The target is an Ig-like domain of human alpha-protein kinase 3.

Target sequence: PQVIRKIRVEQFPDASGSLKLWCQFFNILSDSVLTWAKDQRPVGEVGRSAGDEGPAALAIVQASPVDCGVYRCTIHNEHGSASTDFCLS

The starting binder has 72 residues and three helices: SMSKLEILKKYYQEGLEKGNDRETLSAIADKAIDEVRENLDPDDDMSEAELEAFAESFRKSLFAAVEAYKAS

Predicted complex (target, then binder):
């Protein structure tokens, strides 16, 4: 798989202070596992069907200074893996 | 301009249709990367090292896909 859009951050339009981190992968060959990590600790995991290149997203509800850190999204299958990192500060 | 997703899908399909040998598949992969490089924007920039790794990864994916297609 390949990274086709690196992690970027957006604010939710509801003025809640919540953040959305999102990225995108090219994943045509095989079903895969998407994993989100913060500071190398897993915080989420979801399956991804082959050919589903839609955005991968992580919500940070009511973001505060404790949410700072290095976030990574990884896609993995039998053909390999790809990842993108983002430092939230 | 075309997104990376649209570019990769185009050349993936070209590889399935025309990829009869390694030289042709390698040339298709090279064209895909050239087009990605030509269509980068500030929000989607890639270093030369990132492009090189991306190119190697896409070539491996394309070769694997064509091999699987021919075996079916």
């Amino acid at each position: 798989p390949q990274v086709i859009r690196k992690i970027r951050v957006e604010q939710f339009p509801d003025a809640s202070g919540s953040l959305k981190l999102w990225c995108q992968f090219f994943n045509i060959l095989s079903d895969s596992v998407l994993t989100w990590a913060k500071d190398q600790r897993p915080v989420g995991e979801v399956g991804r069907s082959a050919g589903d290149e839609g955005p991968a997203a992580l919500a940070i509800v009511q973001a505060s200074p404790v949410d700072c850190g290095v976030y990574r999204c990884t896609i993995h299958n039998e053909h390999g893996s790809a990842s993108t990192d983002f430092c939230l500060s | 301009s075309m997104s990376k997703l649209e570019i990769l899908k185009k050349y993936y399909q070209e590889g399935l249709e025309k990829g009869n040998d390694r030289e042709t598949l390698s040339a298709i992969a090279d064209k895909a990367i050239d087009e990605v490089r030509e269509n980068l924007d500030p929000d989607d920039d890639m270093s030369e090292a990132e492009l090189e790794a991306f190119a190697e990864s896409f070539r491996k994916s394309l070769f694997a896909a064509v091999e699987a297609y021919k075996a079916s």

The site combines the target's first residues, including Gln2, Ile4 and the basic Arg5, Lys6 and Arg8, with the surface around Phe26. Every structure and outcome here is computed, and none has been tested experimentally. Each mutant is built from, and compared with, the current lead, initially the starting binder.

Q: Binder Glu50 forms a salt bridge with target Lys6, Ser57 hydrogen-bonds to target Pro1 and Gln2, and Ala71 has no regular partner. What does E50D+S57N+A71S do?

A: It brings a large predicted loss, with no reliable binding arrangement. Asparagine may fit poorly where the small serine sat, but the three replacements cannot be separated.

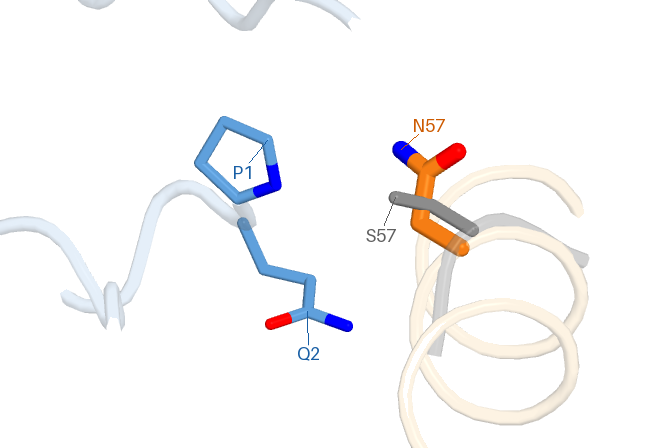
S57N beside target Pro1 and Gln2, with the old side chain gray, the new one orange and target residues blue. In every panel, a dashed line is a polar contact in that particular model; only those that persist from model to model count as bonds in the text.

Q: In the binder's first helix, Leu5 rests against target Ile4, Phe26 and Glu53, and Leu8 against Phe26. How does L5F+L8E+E50R fare?

A: It scores far below the lead, and its placement is uncertain. Glu8 would put charge against a hydrophobic ring, while Arg50 could repel target Lys6.

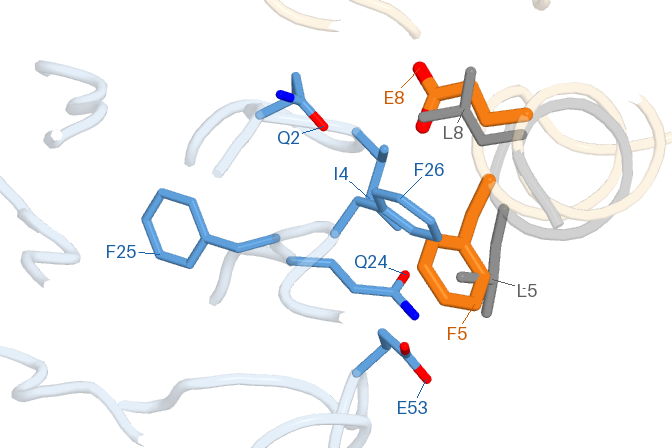
L5F and L8E, overlaid on the lead's pose, near target Ile4 and Phe26.

Q: Binder Asp45 grazes target Lys6, Glu50 pairs with that lysine, and Phe58 contacts target Gln2 and Phe26. What follows from D45S+E50A+F58L?

A: A predicted loss. Ser45 makes a backbone hydrogen bond to Lys6, but Ala50 has no partner and Leu58 only brushes Gln2. The missing charge pair and reduced packing probably outweigh the new bond.

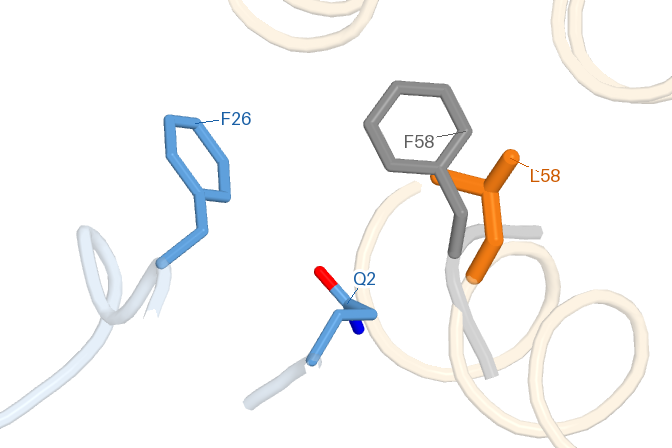
F58L with target Gln2 and Phe26.

Q: Binder Tyr12 lies against target Ile28, while Ser57 and Phe58 meet target Gln2. What about Y12L+S57N+F58Q?

A: This is predicted to diminish binding sharply, leaving no dependable pose. Altering both neighbors in the third helix may disturb their hold on Gln2.

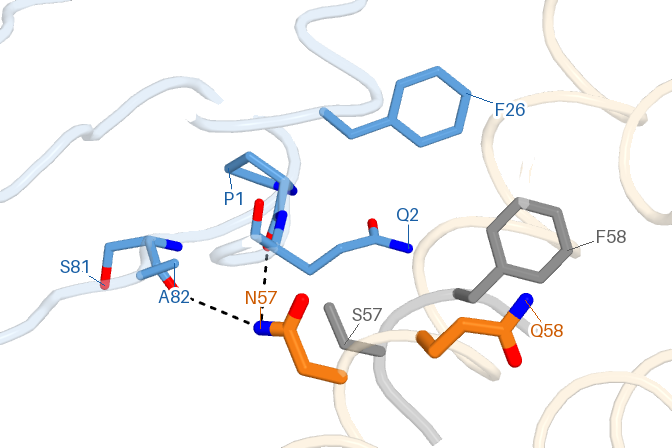
S57N and F58Q near target Pro1, Gln2 and Phe26.

Q: Binder Leu8 touches target Phe26, Tyr12 touches Ile28, and Ser57 bonds to Pro1 and Gln2. How does L8Y+Y12M+S57L compare?

A: It falls far below the lead and cannot be placed with confidence. Leu57 has no hydroxyl for hydrogen bonding, and Tyr8 may crowd Phe26.

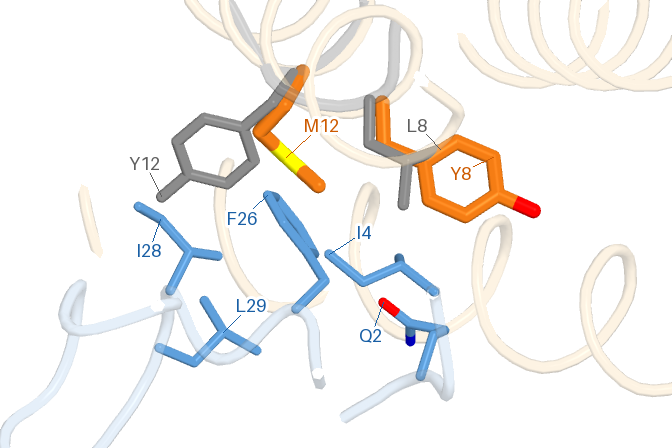
L8Y and Y12M, overlaid on the lead's pose, near target Phe26 and Ile28.

Q: Asp44, in a binder loop, lies against target Arg5, while Ala64 and Ala65 skim target Leu29. What comes of D44N+A64P+A65V?

A: The predicted loss is large, and no convincing complex emerges. Proline could distort the third helix, and Asn44 removes negative charge beside a basic patch.

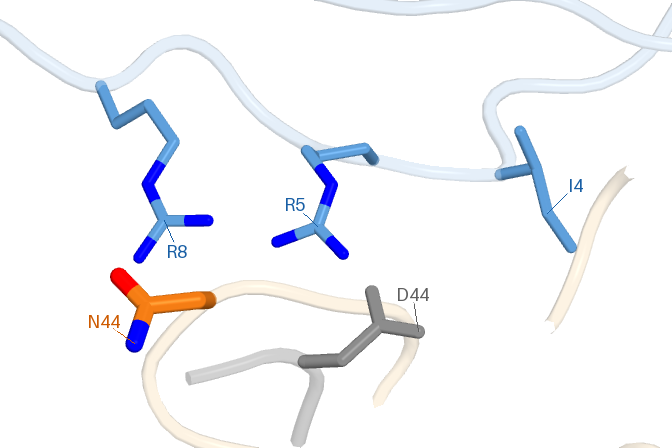
D44N near target Arg5 and Arg8.

Q: Binder Tyr12 contacts target Ile28, Ser61 hydrogen-bonds to target Gln2, and Ala68 makes no lasting contact. What does Y12Q+S61D+A68K do?

A: It gives a predicted gain and becomes the current lead. Gln12 still meets Ile28, Asp61 keeps the Gln2 bond while adding contact with target Leu29, and Lys68 hydrogen-bonds to Leu29's backbone. Binder Lys9 also settles against target Phe26. Longer side chains reaching the Leu29 loop plausibly help, though no replacement earns the credit alone.

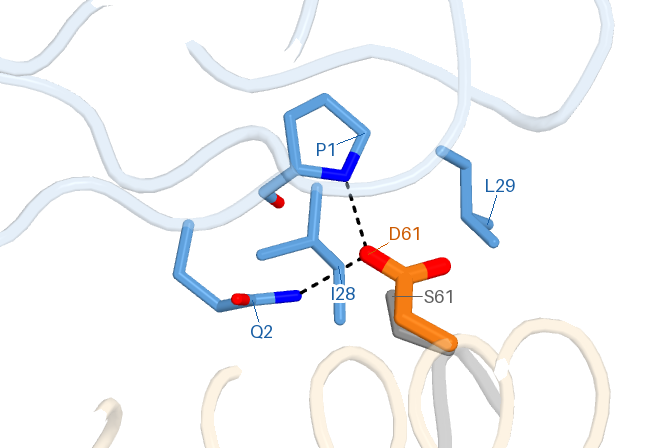
S61D with target Gln2 and Leu29.

Q: In this lead, binder Asp41 forms a salt bridge with target Arg5, and Phe54 lies on target Gln2 and Ile4. How does D41Q+F54Y fare?

A: It scores below the lead. Tyr54 hydrogen-bonds to the backbone of target Val3 but leaves Ile4, and neutral Gln41 loses Arg5. The broken charge pair may cost more than the hydroxyl supplies.

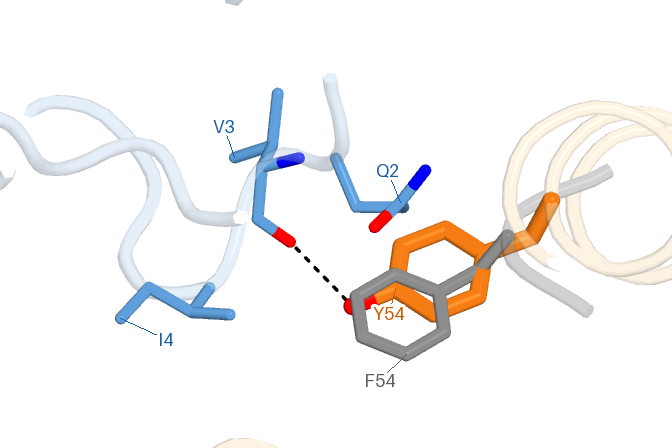
F54Y with target Gln2, Val3 and Ile4.

Q: Binder Asp43 only grazes target Arg8, and Lys60 has no consistent partner. What follows from D43E+K60I?

A: The pair is predicted to boost binding and is carried forward as the current lead. Glu43 and binder Asp44 both gain salt bridges to Arg8. Ile60 brushes target His79, which binder Ala64 now contacts too. Glutamate's extra methylene probably helps it reach the arginine, although Ile60 may also contribute.

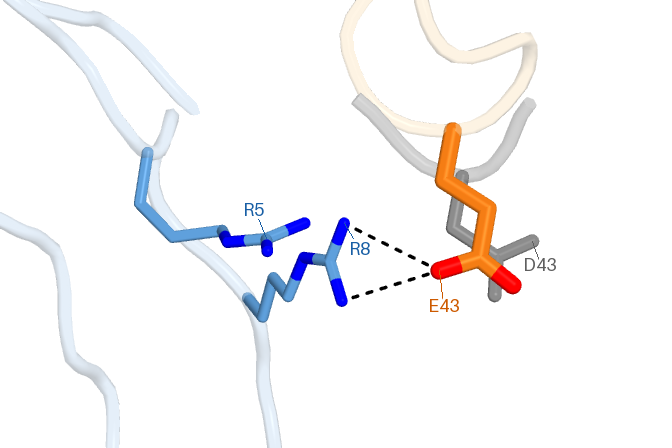
D43E with target Arg5 and Arg8.

Q: Binder Lys4 rests on target Ile4, while Asp41 and Glu50 pair with target Arg5 and Lys6, respectively. What about K4P+D41E+E50D?

A: A large predicted loss results. Asp50 keeps its salt bridge and Pro4 just touches Ile4, but Glu41 loses Arg5 despite retaining the charge. Side-chain length may therefore matter at position 41.

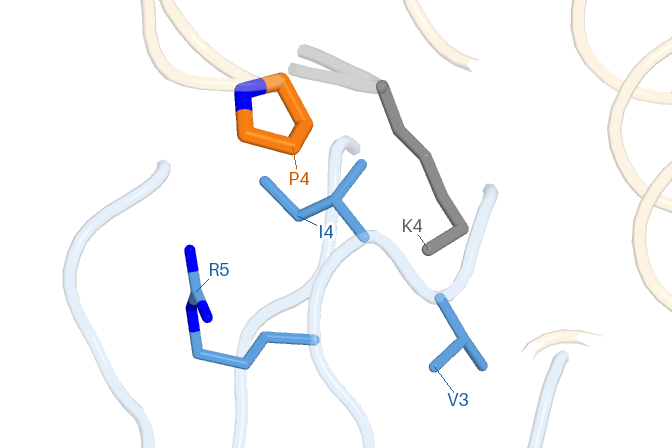
K4P near target Ile4 and Arg5.

Q: Binder Glu50 pairs with target Lys6, Ser57 and Asp61 both hydrogen-bond to target Gln2, and Asp61 also contacts target Asn27 and Leu29. How does E50H+S57N+D61E compare?

A: It scores far below the lead, with its position unresolved. His50 gives up the negative charge, and two larger side chains may crowd Gln2.

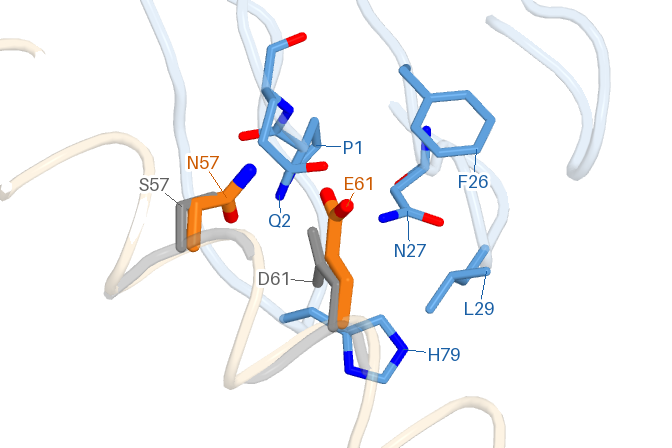
D61E and S57N, overlaid on the lead's pose, near target Pro1, Gln2 and Leu29.

Q: Binder Gln12 now touches target Phe26 and hydrogen-bonds to Asn27. Asp44 engages target Arg5, Arg8 and the Lys6 backbone, and Asp61 bonds to Gln2. What does Q12D+D44K+D61E do?

A: It is predicted to diminish binding greatly, and no trustworthy pose appears. Placing Lys44 beside two arginines is a likely cause, though the other replacements could share the blame.

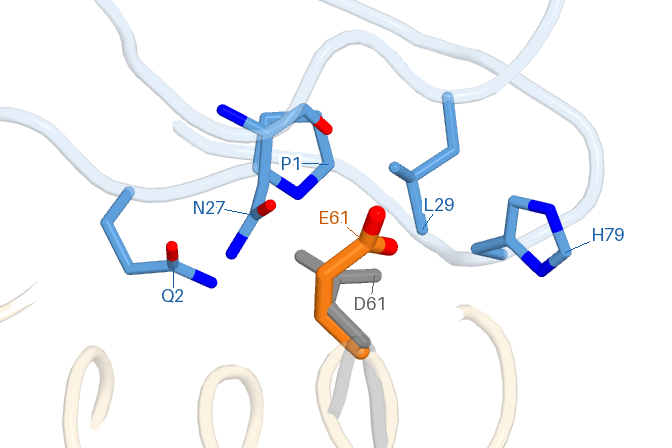
D61E, overlaid on the lead's pose, near target Gln2, Asn27 and Leu29.

Q: Binder Lys4 contacts target Ile4, and Phe54 contacts target Gln2. What comes of K4P+F54M?

A: It scores about level with the lead, which stays. Pro4 and Met54 keep those partners, suggesting that neither a charge at 4 nor a ring at 54 is essential.

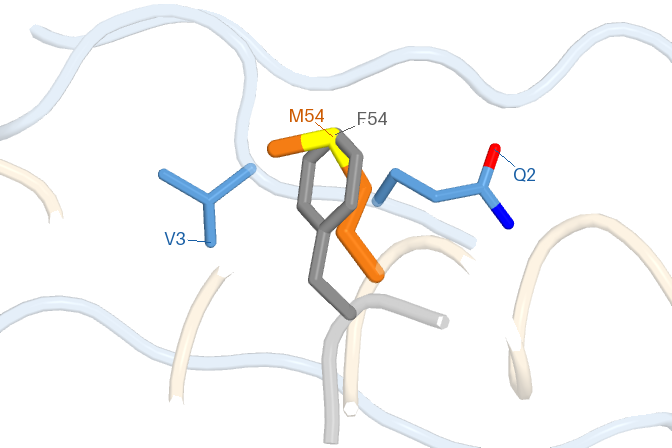
F54M with target Gln2 and Val3.

Q: Binder Glu35, in the second helix, has no stable target contact, whereas Lys4 meets target Ile4. How does K4P+E35L fare?

A: Predicted binding is essentially unchanged, and the lead is kept. Leu35 finds no partner, and Pro4 again touches Ile4. Proline is probably tolerated because it sits near the start of its helix.

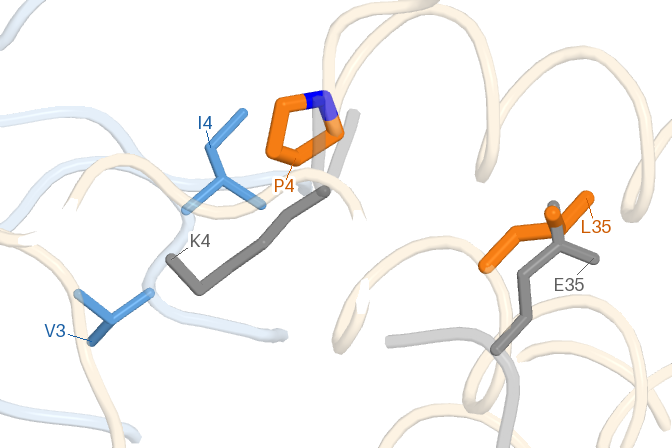
K4P and E35L, with target Val3 and Ile4.

Q: Binder Gln12 bonds to target Asn27, Glu43 pairs with Arg8, and Ser57 bonds to Pro1 and Gln2. What follows from Q12Y+E43D+S57N, which restores two starting residues?

A: A large predicted loss. Tyr12 returns to target Ile28, Asp43 keeps only a backbone hydrogen bond to Arg8, and binder Asp44 loses its Arg8 salt bridge. Asn57 bonds to the backbones of target Pro1 and Ser81 but drops one bond to Gln2. Weaker charge pairing and the altered Gln2 contact may both matter.

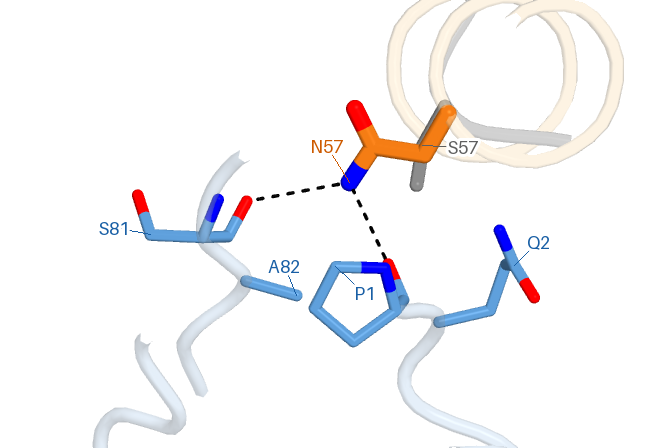
S57N with target Pro1, Gln2 and Ser81.

Q: Binder Glu50 forms a salt bridge with target Lys6, and Phe54 lies against target Gln2. How does E50D+F54M compare?

A: It scores roughly the same, so the lead stands. Both contacts survive, although binder Asp44 loses some contact with target Arg5 and Lys6. Since E50D and K4P each appear in neutral mutants, D41E is the likeliest culprit in K4P+D41E+E50D.

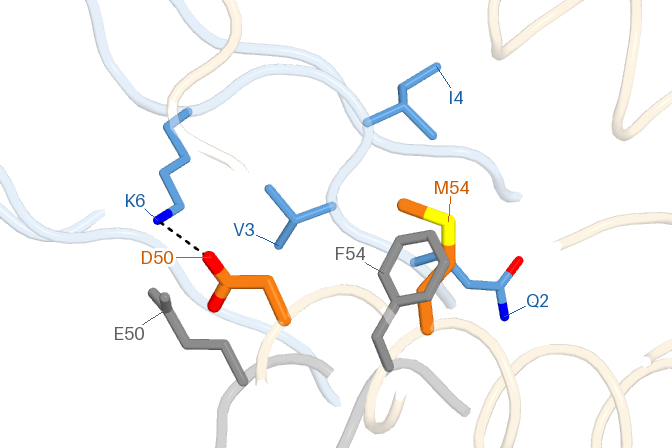
F54M and E50D with target Gln2 and Lys6.

The best design carries Y12Q+D43E+K60I+S61D+A68K. It scores far above the start, and its interface is modelled with confidence.

Final sequence: SMSKLEILKKYQQEGLEKGNDRETLSAIADKAIDEVRENLDPEDDMSEAELEAFAESFRIDLFAAVEKYKAS

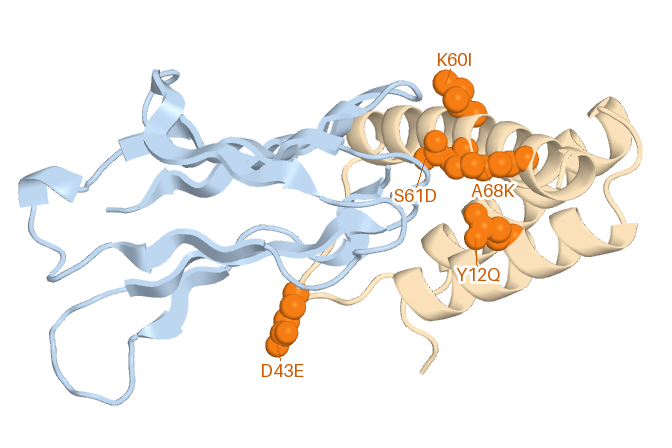
The final complex, with the target pale blue, the binder pale orange and side chains that differ from the start as orange spheres.

The predictions favor an acidic binder surface facing target Arg5, Lys6 and Arg8: aspartate at 41 and 44, glutamate at 43, and either acid at 50. Around target Gln2, they favor the small hydrogen-bonding Ser57 and Asp61, with Phe58 and either phenylalanine or methionine at 54 for packing. Binder Leu5 and Leu8 cover the hydrophobic patch at target Ile4 and Phe26. At the edges, binder Gln12 and Lys68 bond to the target's Asn27–Leu29 loop, and Ile60 and Ala64 sit by target His79.

The predictions argue against neutralizing or reversing the acids at 41, 44 and 50, lengthening Asp41, enlarging Ser57 or Asp61, placing charge or bulk at 8, and putting proline within the third helix. Every one of these was tried alongside other replacements, so each warning remains an inference.